# A nanobody against a Rhodovastum Rap1a domain protein

## The starting design

The starting design is a 120-residue nanobody (VHH) modelled against the Rap1a immunity protein domain-containing protein of Rhodovastum atsumiense. All structures and mutation effects here are computed predictions, not measurements. Numbering is sequential along each chain, with no antibody scheme.

Target: MRRLILSAGVLAAALTGAAQAALTPDTFQIRTAGDLVSLCAPSTSDPNAVAAVHMCQGFLVGAYTVLKTDQEANPRLRLFCTPEPPPSRNDAIAAFITWVNADPSRAALPPVDGVVGYLHQAYPCPVQSSAQTRRK

Starting nanobody: QVQLVESGGGLVQPGGSLRLSCAASGFTFKVSLMSWVRQAPGEGFEWVSSIFLGDKIYDGDSAKGRFTTSRDDAKNTLYLQMSNLQPEDTGVYYCATRSFSIRGLGFTSWGQGTQVTVSS

The two are predicted to dock like this:
């Protein structure tokens, strides 16, 4: 009789695993893009939610500023082309969260690699070559 | 530990073809910037191409459309298909990648290169 070993007892554990975890000091180390997303979209009831959102916004502004400056100095390595006018900060952050959450492997990325991957897919650039950059 | 190993180089006659491969390990390949760079004897480095997330972001015009860069993320492998090779294509071909987590400028890792010689 094999029906006894497949009881419903396993299903109860899966339901408790869906609860959103509290922010921890380790989350604020921002070791992964997943940590960054957790800071950007914390549970509204988390006592550290305000600190998390401010940390997320500061990180993203800083990362974007450095990435933008770097690719302007190195045009052959340009990875994203932000539109004019640029999206609002809140819209860009919401889209970043959506992008990371669409693929579990993105959450495991280093945080700045996650930001670059999002910017590249959201704001693609035309292909560049040395002949095109010399044209008048 | 990042490792990049190029292969597929060799001696070929003018007008010939070669396919270079770069086996990558030690990093998240599918979201990495990958490049082919070459160095002719006695010359500096020349960027051949760069690809990111499946998109070509740089294509050097000295090849005049004879080279095609691609990647296979399931195999962690970068490819350079070279056709109609000419003597000026002779050199060492390097695979390179860039990490965004620490440095920010230039390429952080290079392979040892594979020799391509185009000669009669």
């Amino acid at each position: 009789m094999r029906r006894l070993i497949l009881s419903a007892g396993v299903l109860a554990a899966a339901l408790t695993g869906a609860a959103q975890a509290a922010l921890t000091p380790d989350t604020f180390q921002i070791r992964t893009a997943g940590d960054l997303v957790s800071l950007c979209a914390p549970s509204t009831s988390d006592p550290n939610a305000v600190a998390a959102v401010h940390m997320c916004q500061g990180f993203l502004v800083g990362a974007y500023t450095v990435l933008k400056t770097d690719q302007e100095a190195n045009p052959r390595l340009r990875l994203f082309c932000t539109p004019e006018p640029p999206p609002s900060r809140n819209d860009a952050i919401a889209a970043f969260i959506t992008w990371v959450n669409a693929d579990p492997s993105r959450a495991a990325l280093p945080p700045v690699d996650g930001v670059v991957g999002y910017l590249h897919q959201a704001y693609p650039c035309p292909v560049q070559s040395s002949a095109q950059t010399r044209r008048k | 530990q990042v490792q990049l190993v190029e292969s597929g180089g060799g001696l070929v006659q003018p007008g010939g073809s070669l396919r270079l491969s770069c086996a990558a390990s030690g990093f998240t390949f599918k979201v990495s910037l990958m490049s082919w760079v070459r160095q002719a004897p006695g010359e500096g480095f020349e960027w051949v191409s760069s690809i990111f997330l499946g998109d070509k972001i740089y294509d050097g015009d000295s090849a005049k459309g004879r080279f095609t860069t691609s990647r296979d993320d399931a195999k962690n492998t970068l490819y350079l298909q070279m056709s109609n090779l000419q003597p000026e294509d002779t050199g060492v071909y390097y695979c390179a990648t860039r990490s965004f987590s620490i440095r920010g400028l230039g390429f952080t890792s290079w392979g040892q290169g594979t020799q391509v010689t185009v000669s009669s």

The binder's CDR1 lies against target Leu109, with Lys30 reaching target Asp103 and Ser105. CDR2 covers target Leu79 and a helix carrying Val116, Gly117 and His120. From CDR3, Phe100 meets target Leu79, Val112, Asp113 and Val116, while framework Trp47 rests on target Arg76. Each variant is built from and compared with the template, the best design so far.

## CDR2 and the surface around target Leu79

The first variant combines p.Phe52Thr, p.Asp59Asn and p.Arg98Phe. Phe52 covers target Leu79, Val116, Gly117 and His120, Asp59 pairs backbones with target Gln128, and Arg98 grazes target Leu77. The combination is flagged as probably far looser than the template in the prediction, with no reliable placement. Threonine plausibly covers too little of the hydrophobic patch, though no mutation is isolated.

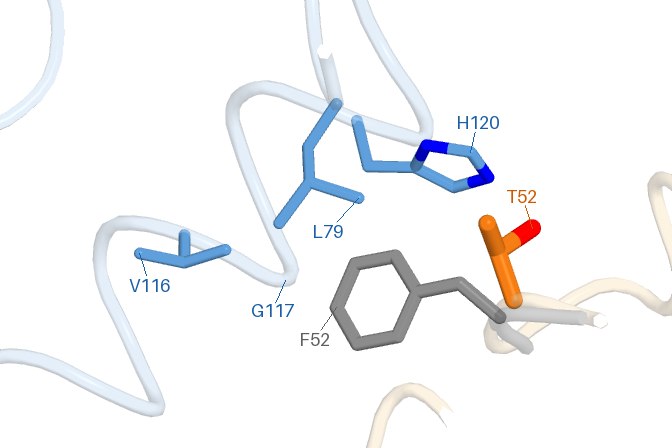
Binder p.Phe52Thr is overlaid on the earlier pose beside target Leu79, Val116, Gly117 and His120, with the old side chain gray, the new one orange and target residues blue. Only one of the repeated predictions is pictured each time, with dashes for its possible hydrogen bonds; some don't hold up in repeat predictions, and the text doesn't count them.

Next come p.Phe52Asp and p.Ile57Glu, at residues that both touch target Leu79. Against the template, this variant loses heavily on predicted affinity, and its position is uncertain. Both mutations bring charge to a greasy surface, where shedding water is likely costly.

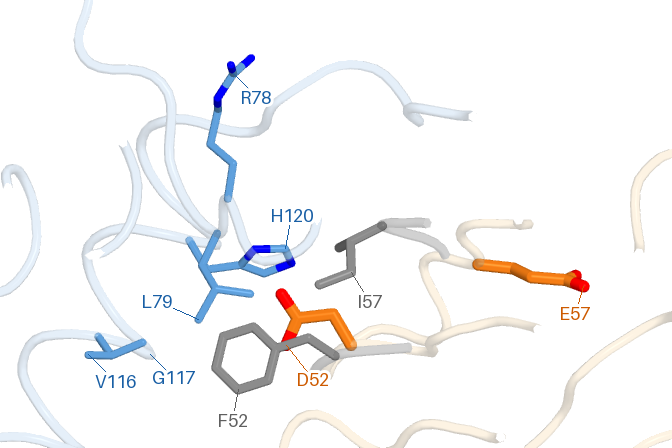
Binder p.Phe52Asp and p.Ile57Glu are overlaid on the earlier pose near target Arg78, Leu79, Val116 and His120.

Another variant carries p.Ile57Asn, p.Tyr58Trp and p.Leu105Phe. Ile57 touches target Leu79, Tyr58 leans on target Arg76, and Leu105 brushes target Asp70 and Asn74. If you make these mutations, predicted binding goes down. No dependable pose emerges, so the larger rings and the lost isoleucine are all possible causes.

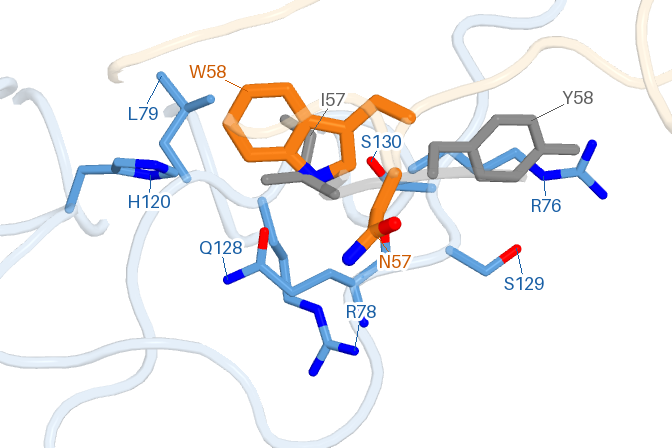
Binder p.Tyr58Trp and p.Ile57Asn are shown with target Arg76, Arg78, Leu79, His120 and Gln128.

## Along the target helix from Val112 to Gln121

The mutation p.Phe100Tyr adds a hydroxyl to the ring lying against target Leu79, Val112, Asp113 and Val116. Once it is made, the modelled interaction is strengthened, and this variant becomes the template. Tyr100 keeps both valines, reaches target Leu67 and hydrogen-bonds to target Asp70, although its Leu79 and Asp113 contacts go, as does the binder's Lys30 salt bridge. The hydroxyl probably helps by finding a polar partner at the edge of a hydrophobic site.

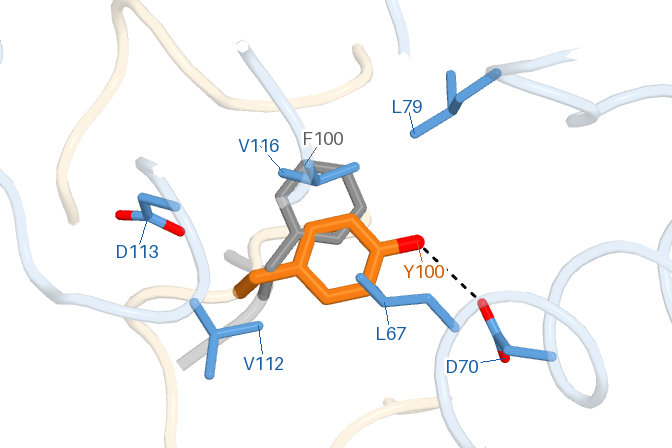
Binder p.Phe100Tyr is shown among target Leu67, Asp70, Leu79, Val112, Asp113 and Val116.

In CDR2, p.Leu53Met replaces a leucine that now touches only target His120. This variant is flagged as probably tighter in the prediction and is carried forward. Met53 spans target Gly117, His120 and Gln121, suggesting that a longer, unbranched chain fits the shallow surface over the glycine.

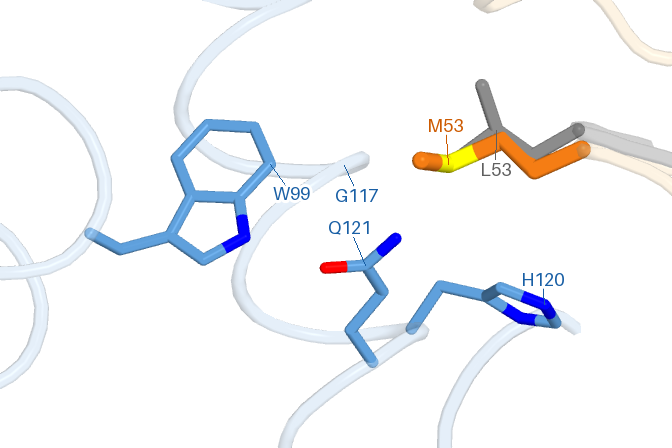
Binder p.Leu53Met is shown with target Trp99, Gly117, His120 and Gln121.

## Around target Asp70 and the Arg76–Leu79 loop

Aromatic rings arrive with p.Leu33Tyr, p.Ile57Phe and p.Arg98Tyr. Leu33 touches target Leu77, Ile57 touches target Leu79 and pairs backbones with Gln128, and Arg98 now forms a salt bridge with target Asp70. Against the template, the variant loses by a wide margin on predicted affinity. The binder shifts, both new tyrosines settle on target Leu79, and Phe57 finds no lasting partner. Crowding and the missing salt bridge may both contribute.

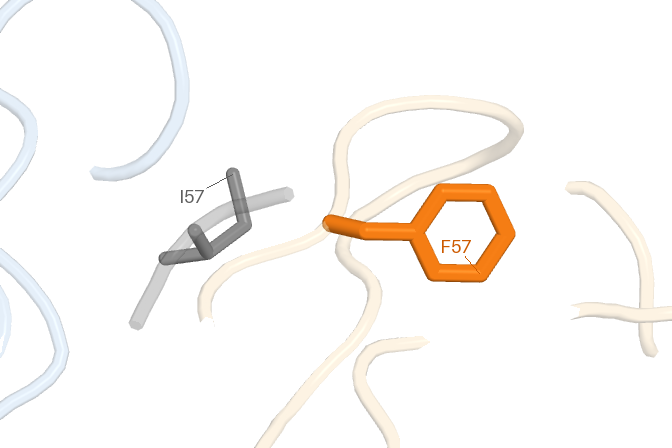
Binder p.Ile57Phe is shown with the old binder overlaid on the new pose and no target residue near enough to draw.

On its own, p.Arg98Leu replaces the arginine paired with target Asp70. If you make this mutation, computed binding goes down. Leu98 holds no stable contact, and binder Leu105 comes to lie against Asp70, probably a poor substitute for a positive charge.

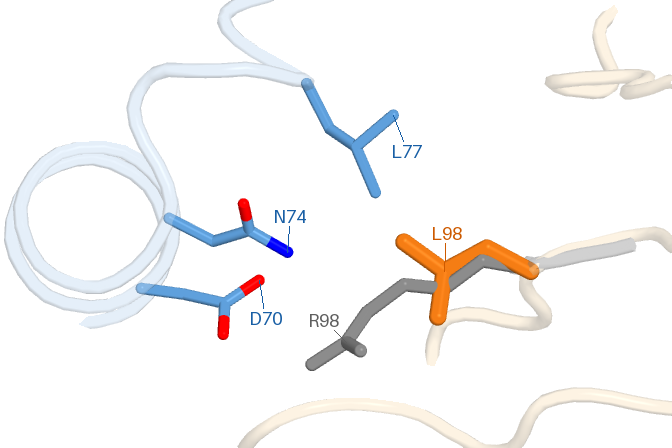
Binder p.Arg98Leu is shown near target Asp70, Asn74 and Leu77.

The pair p.Ile57Thr and p.Ser101Thr alters the isoleucine at target Leu79 and Gln128 and a serine touching target Pro110. Once both are made, the predicted interaction is strengthened, giving a new template. Neither threonine keeps a consistent contact. Instead the binder moves: Thr28 hydrogen-bonds to the backbone of target Ser105, while Met53 reaches target Trp99 and bonds through its backbone to His120, and some other CDR1 contacts disappear. The gain may come from this reseating, but cannot be assigned to either mutation.

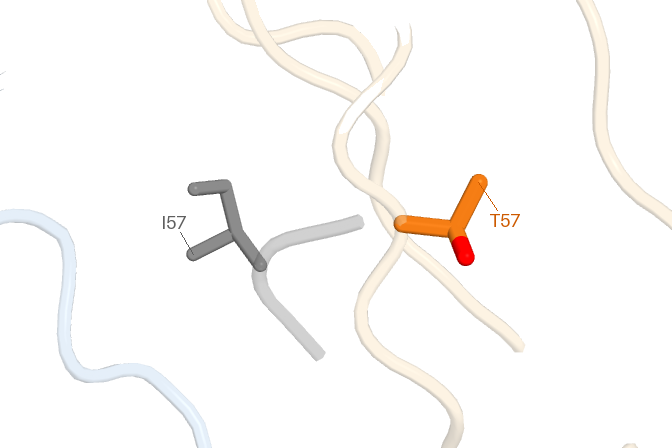
Binder p.Ile57Thr is shown with the old binder overlaid on the new pose and no target residue within drawing range.

With p.Thr28Ser and p.Tyr58Ser, two side chains shrink. Thr28 contacts target Ser105, and Tyr58 now covers target Leu77 and Leu79. The prediction flags this pair as probably much looser, with no trustworthy pose. Serine can still hydrogen-bond but cannot cover the leucines as a ring does, making position 58 the likelier, though unproven, cause.

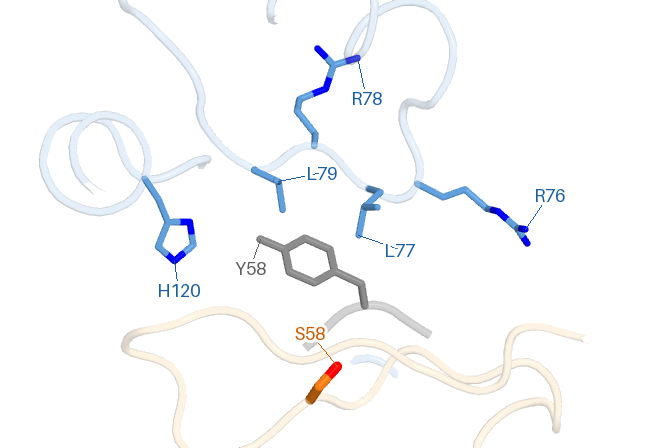
Binder p.Tyr58Ser is overlaid on the earlier pose near target Arg76, Leu77, Arg78, Leu79 and His120.

## The CDR3 contacts

The mutation p.Tyr100Pro replaces a residue that touches target Leu67, Val112 and Val116 and hydrogen-bonds to Asp70 and, through its backbone, Asp113. Against the template, it loses heavily on predicted affinity and cannot be placed reliably. Proline lacks both the aromatic ring and a backbone NH, and it may also distort the loop.

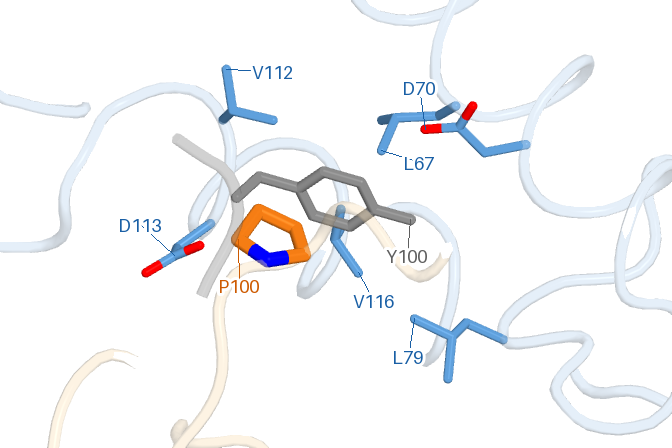
Binder p.Tyr100Pro is shown with target Leu67, Asp70, Val112, Asp113 and Val116.

The mutation p.Arg98Leu returns on the current template, where Arg98 only skims target Leu77. If you make it here, predicted binding drops sharply. Leu98 does settle against Leu77, but the binder shifts, and Phe52 loses target Val116 while Met53 loses its packing against His120. With no salt bridge to break, the arginine's direct contacts do not explain this result; it may also support the loop's shape.

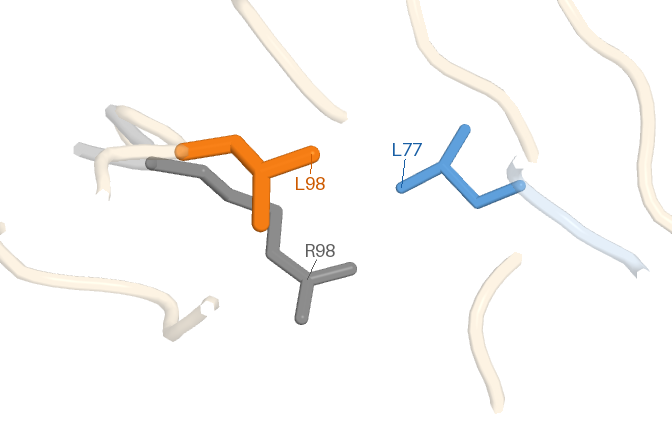
Binder p.Arg98Leu is shown beside target Leu77.

## The CDR2 rings

The single mutation p.Phe52Ile replaces the ring lying across target Leu79, Val116 and His120. Once it is made, the modelled interaction is severely undermined, and no pose is well supported. Since isoleucine is also hydrophobic, the site seems to need a broad, flat face, which fits the earlier threonine and aspartate variants too.

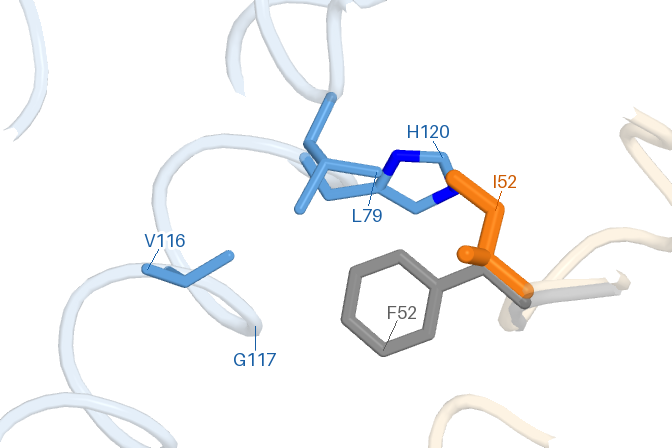
Binder p.Phe52Ile is overlaid on the earlier pose with target Leu79, Val116, Gly117 and His120.

Next, p.Tyr58Asp changes the ring over target Leu77 and Leu79. It is flagged as probably far looser in the prediction. Asp58 makes no lasting contact, and the binder slides, taking Met53 off target His120. A short, charged side chain presumably cannot hold CDR2 against these leucines.

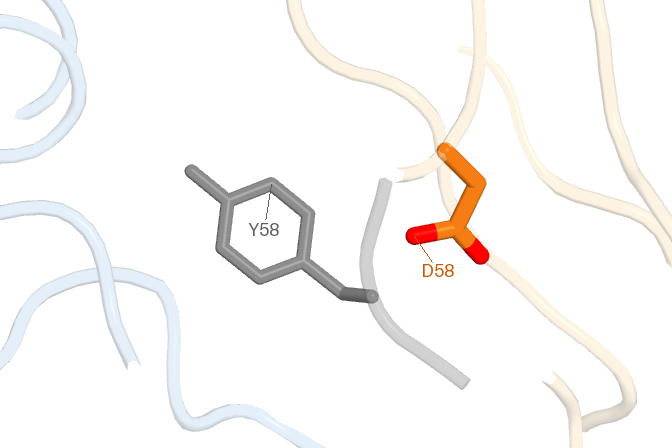
Binder p.Tyr58Asp is shown with the old binder overlaid on the new pose and no target residue close enough to appear.

## Between target Leu67 and Asp113

The mutation p.Tyr100Gln swaps the ring among target Leu67, Val112 and Val116 for a flexible amide. Against the template, it loses substantially on computed affinity, and its placement is unresolved. Glutamine retains a backbone NH and could hydrogen-bond to target Asp70, so the missing ring is the likely problem.

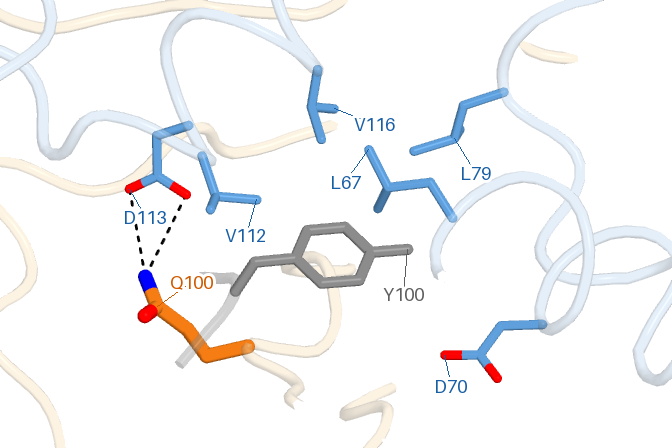
Binder p.Tyr100Gln is shown among target Leu67, Asp70, Leu79, Val112 and Val116.

Another variant combines p.Tyr100Phe, p.Gly104Pro and p.Leu105Ser. Tyr100 occupies the same site and bonds to target Asp70, Gly104 has no regular contact, and Leu105 touches target Leu77. If you make these mutations, predicted binding goes up, and the variant becomes the template. In a shifted pose, Phe100 touches target Leu67, Leu79, Val112, Asp113 and Val116, and binder Arg98 regains its salt bridge with Asp70, which Pro104 and Ser105 only graze. Proline may stiffen the loop while arginine takes over from the hydroxyl. Because tyrosine was favored earlier, the better ring may depend on its neighbors, and no single mutation earns the credit.

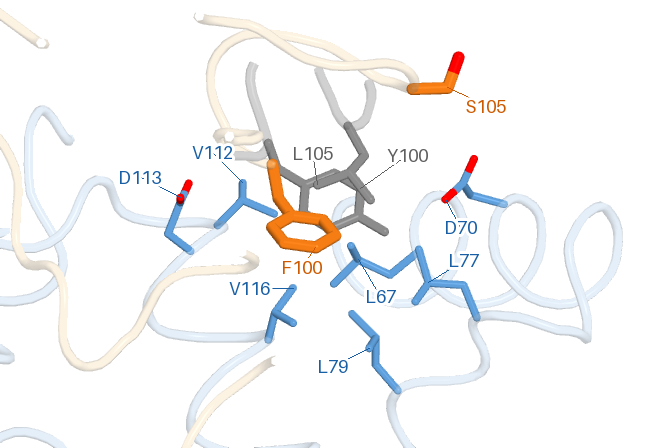
Binder p.Tyr100Phe and p.Leu105Ser are shown with target Leu67, Asp70, Leu77, Leu79, Val112, Asp113 and Val116.

## The flanks of the interface

The mutations p.Lys56Phe, p.Tyr58Trp and p.Thr101Leu are made together. Lys56 hydrogen-bonds to the backbone of target Cys125 and Pro126, and Tyr58 covers target Leu77 and Leu79. Thr101 now nestles against target Pro110, Pro111 and Val112, hydrogen-bonding to Val112 and Asp113. Once these changes are made, the predicted interaction is greatly undermined. Phe56 touches target His120, Gln132 and Arg134, while Trp58 touches Leu79 and Gln132 and bonds to the Arg76 backbone. Leu101 has no stable partner, and the salt bridges from binder Asp61 and Arg98 vanish. The new packing apparently cannot repay the lost polar contacts.

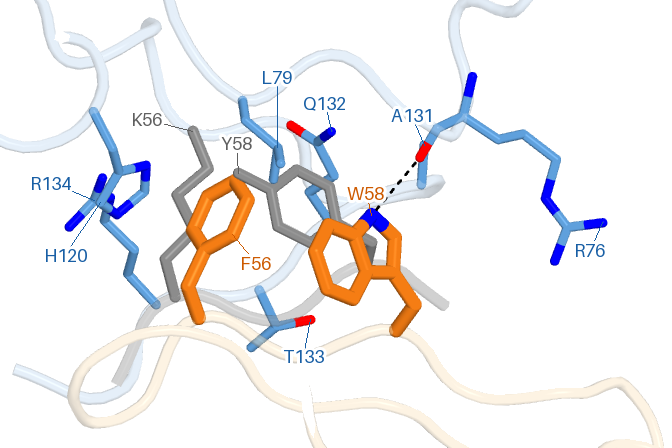
Binder p.Tyr58Trp and p.Lys56Phe are shown with target Arg76, Leu79, His120, Gln132 and Arg134.

## The resulting complex

The best design differs from the start by p.Leu53Met, p.Ile57Thr, p.Ser101Thr, p.Gly104Pro and p.Leu105Ser, with position 100 back at phenylalanine. It is predicted to bind far better than the starting design, and its interface is modelled with confidence.

Final nanobody: QVQLVESGGGLVQPGGSLRLSCAASGFTFKVSLMSWVRQAPGEGFEWVSSIFMGDKTYDGDSAKGRFTTSRDDAKNTLYLQMSNLQPEDTGVYYCATRSFTIRPSGFTSWGQGTQVTVSS

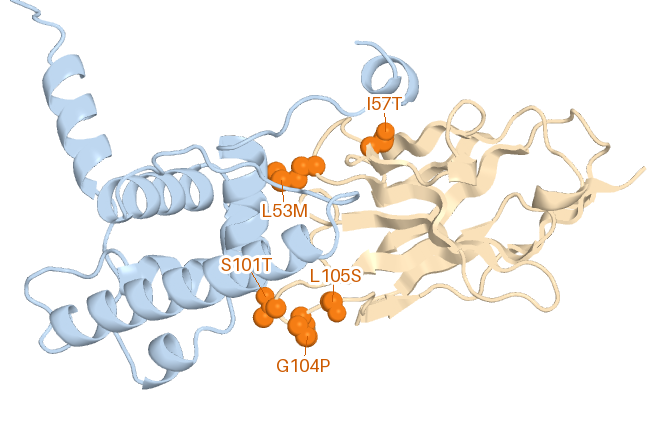
The whole final complex shows the target in pale blue and the binder in pale orange, with side chains that differ from the start as orange spheres.

## What this target wants

The predictions favor aromatic rings over the target's hydrophobic surface: binder Phe52 across Leu79, Val116 and His120, Tyr58 over Leu77 and Leu79, and Phe or Tyr at 100 among Leu67, Val112 and Val116. They prefer a long, flexible methionine at binder position 53, lying over target Gly117.

Around this core, they favor keeping binder Arg98, which can pair with target Asp70. The best model also has binder Thr101 bonded to target Val112 and Asp113, Lys56 to the Cys125–Pro126 backbone, Lys30 to Asp103 and Asp61 to Arg76, though none of these is tested alone.

The predictions argue against replacing the core rings with nonaromatic side chains, even hydrophobic ones, and against leucine at binder position 98. Adding bulky hydrophobic residues in groups also fares poorly, especially where they displace polar contacts.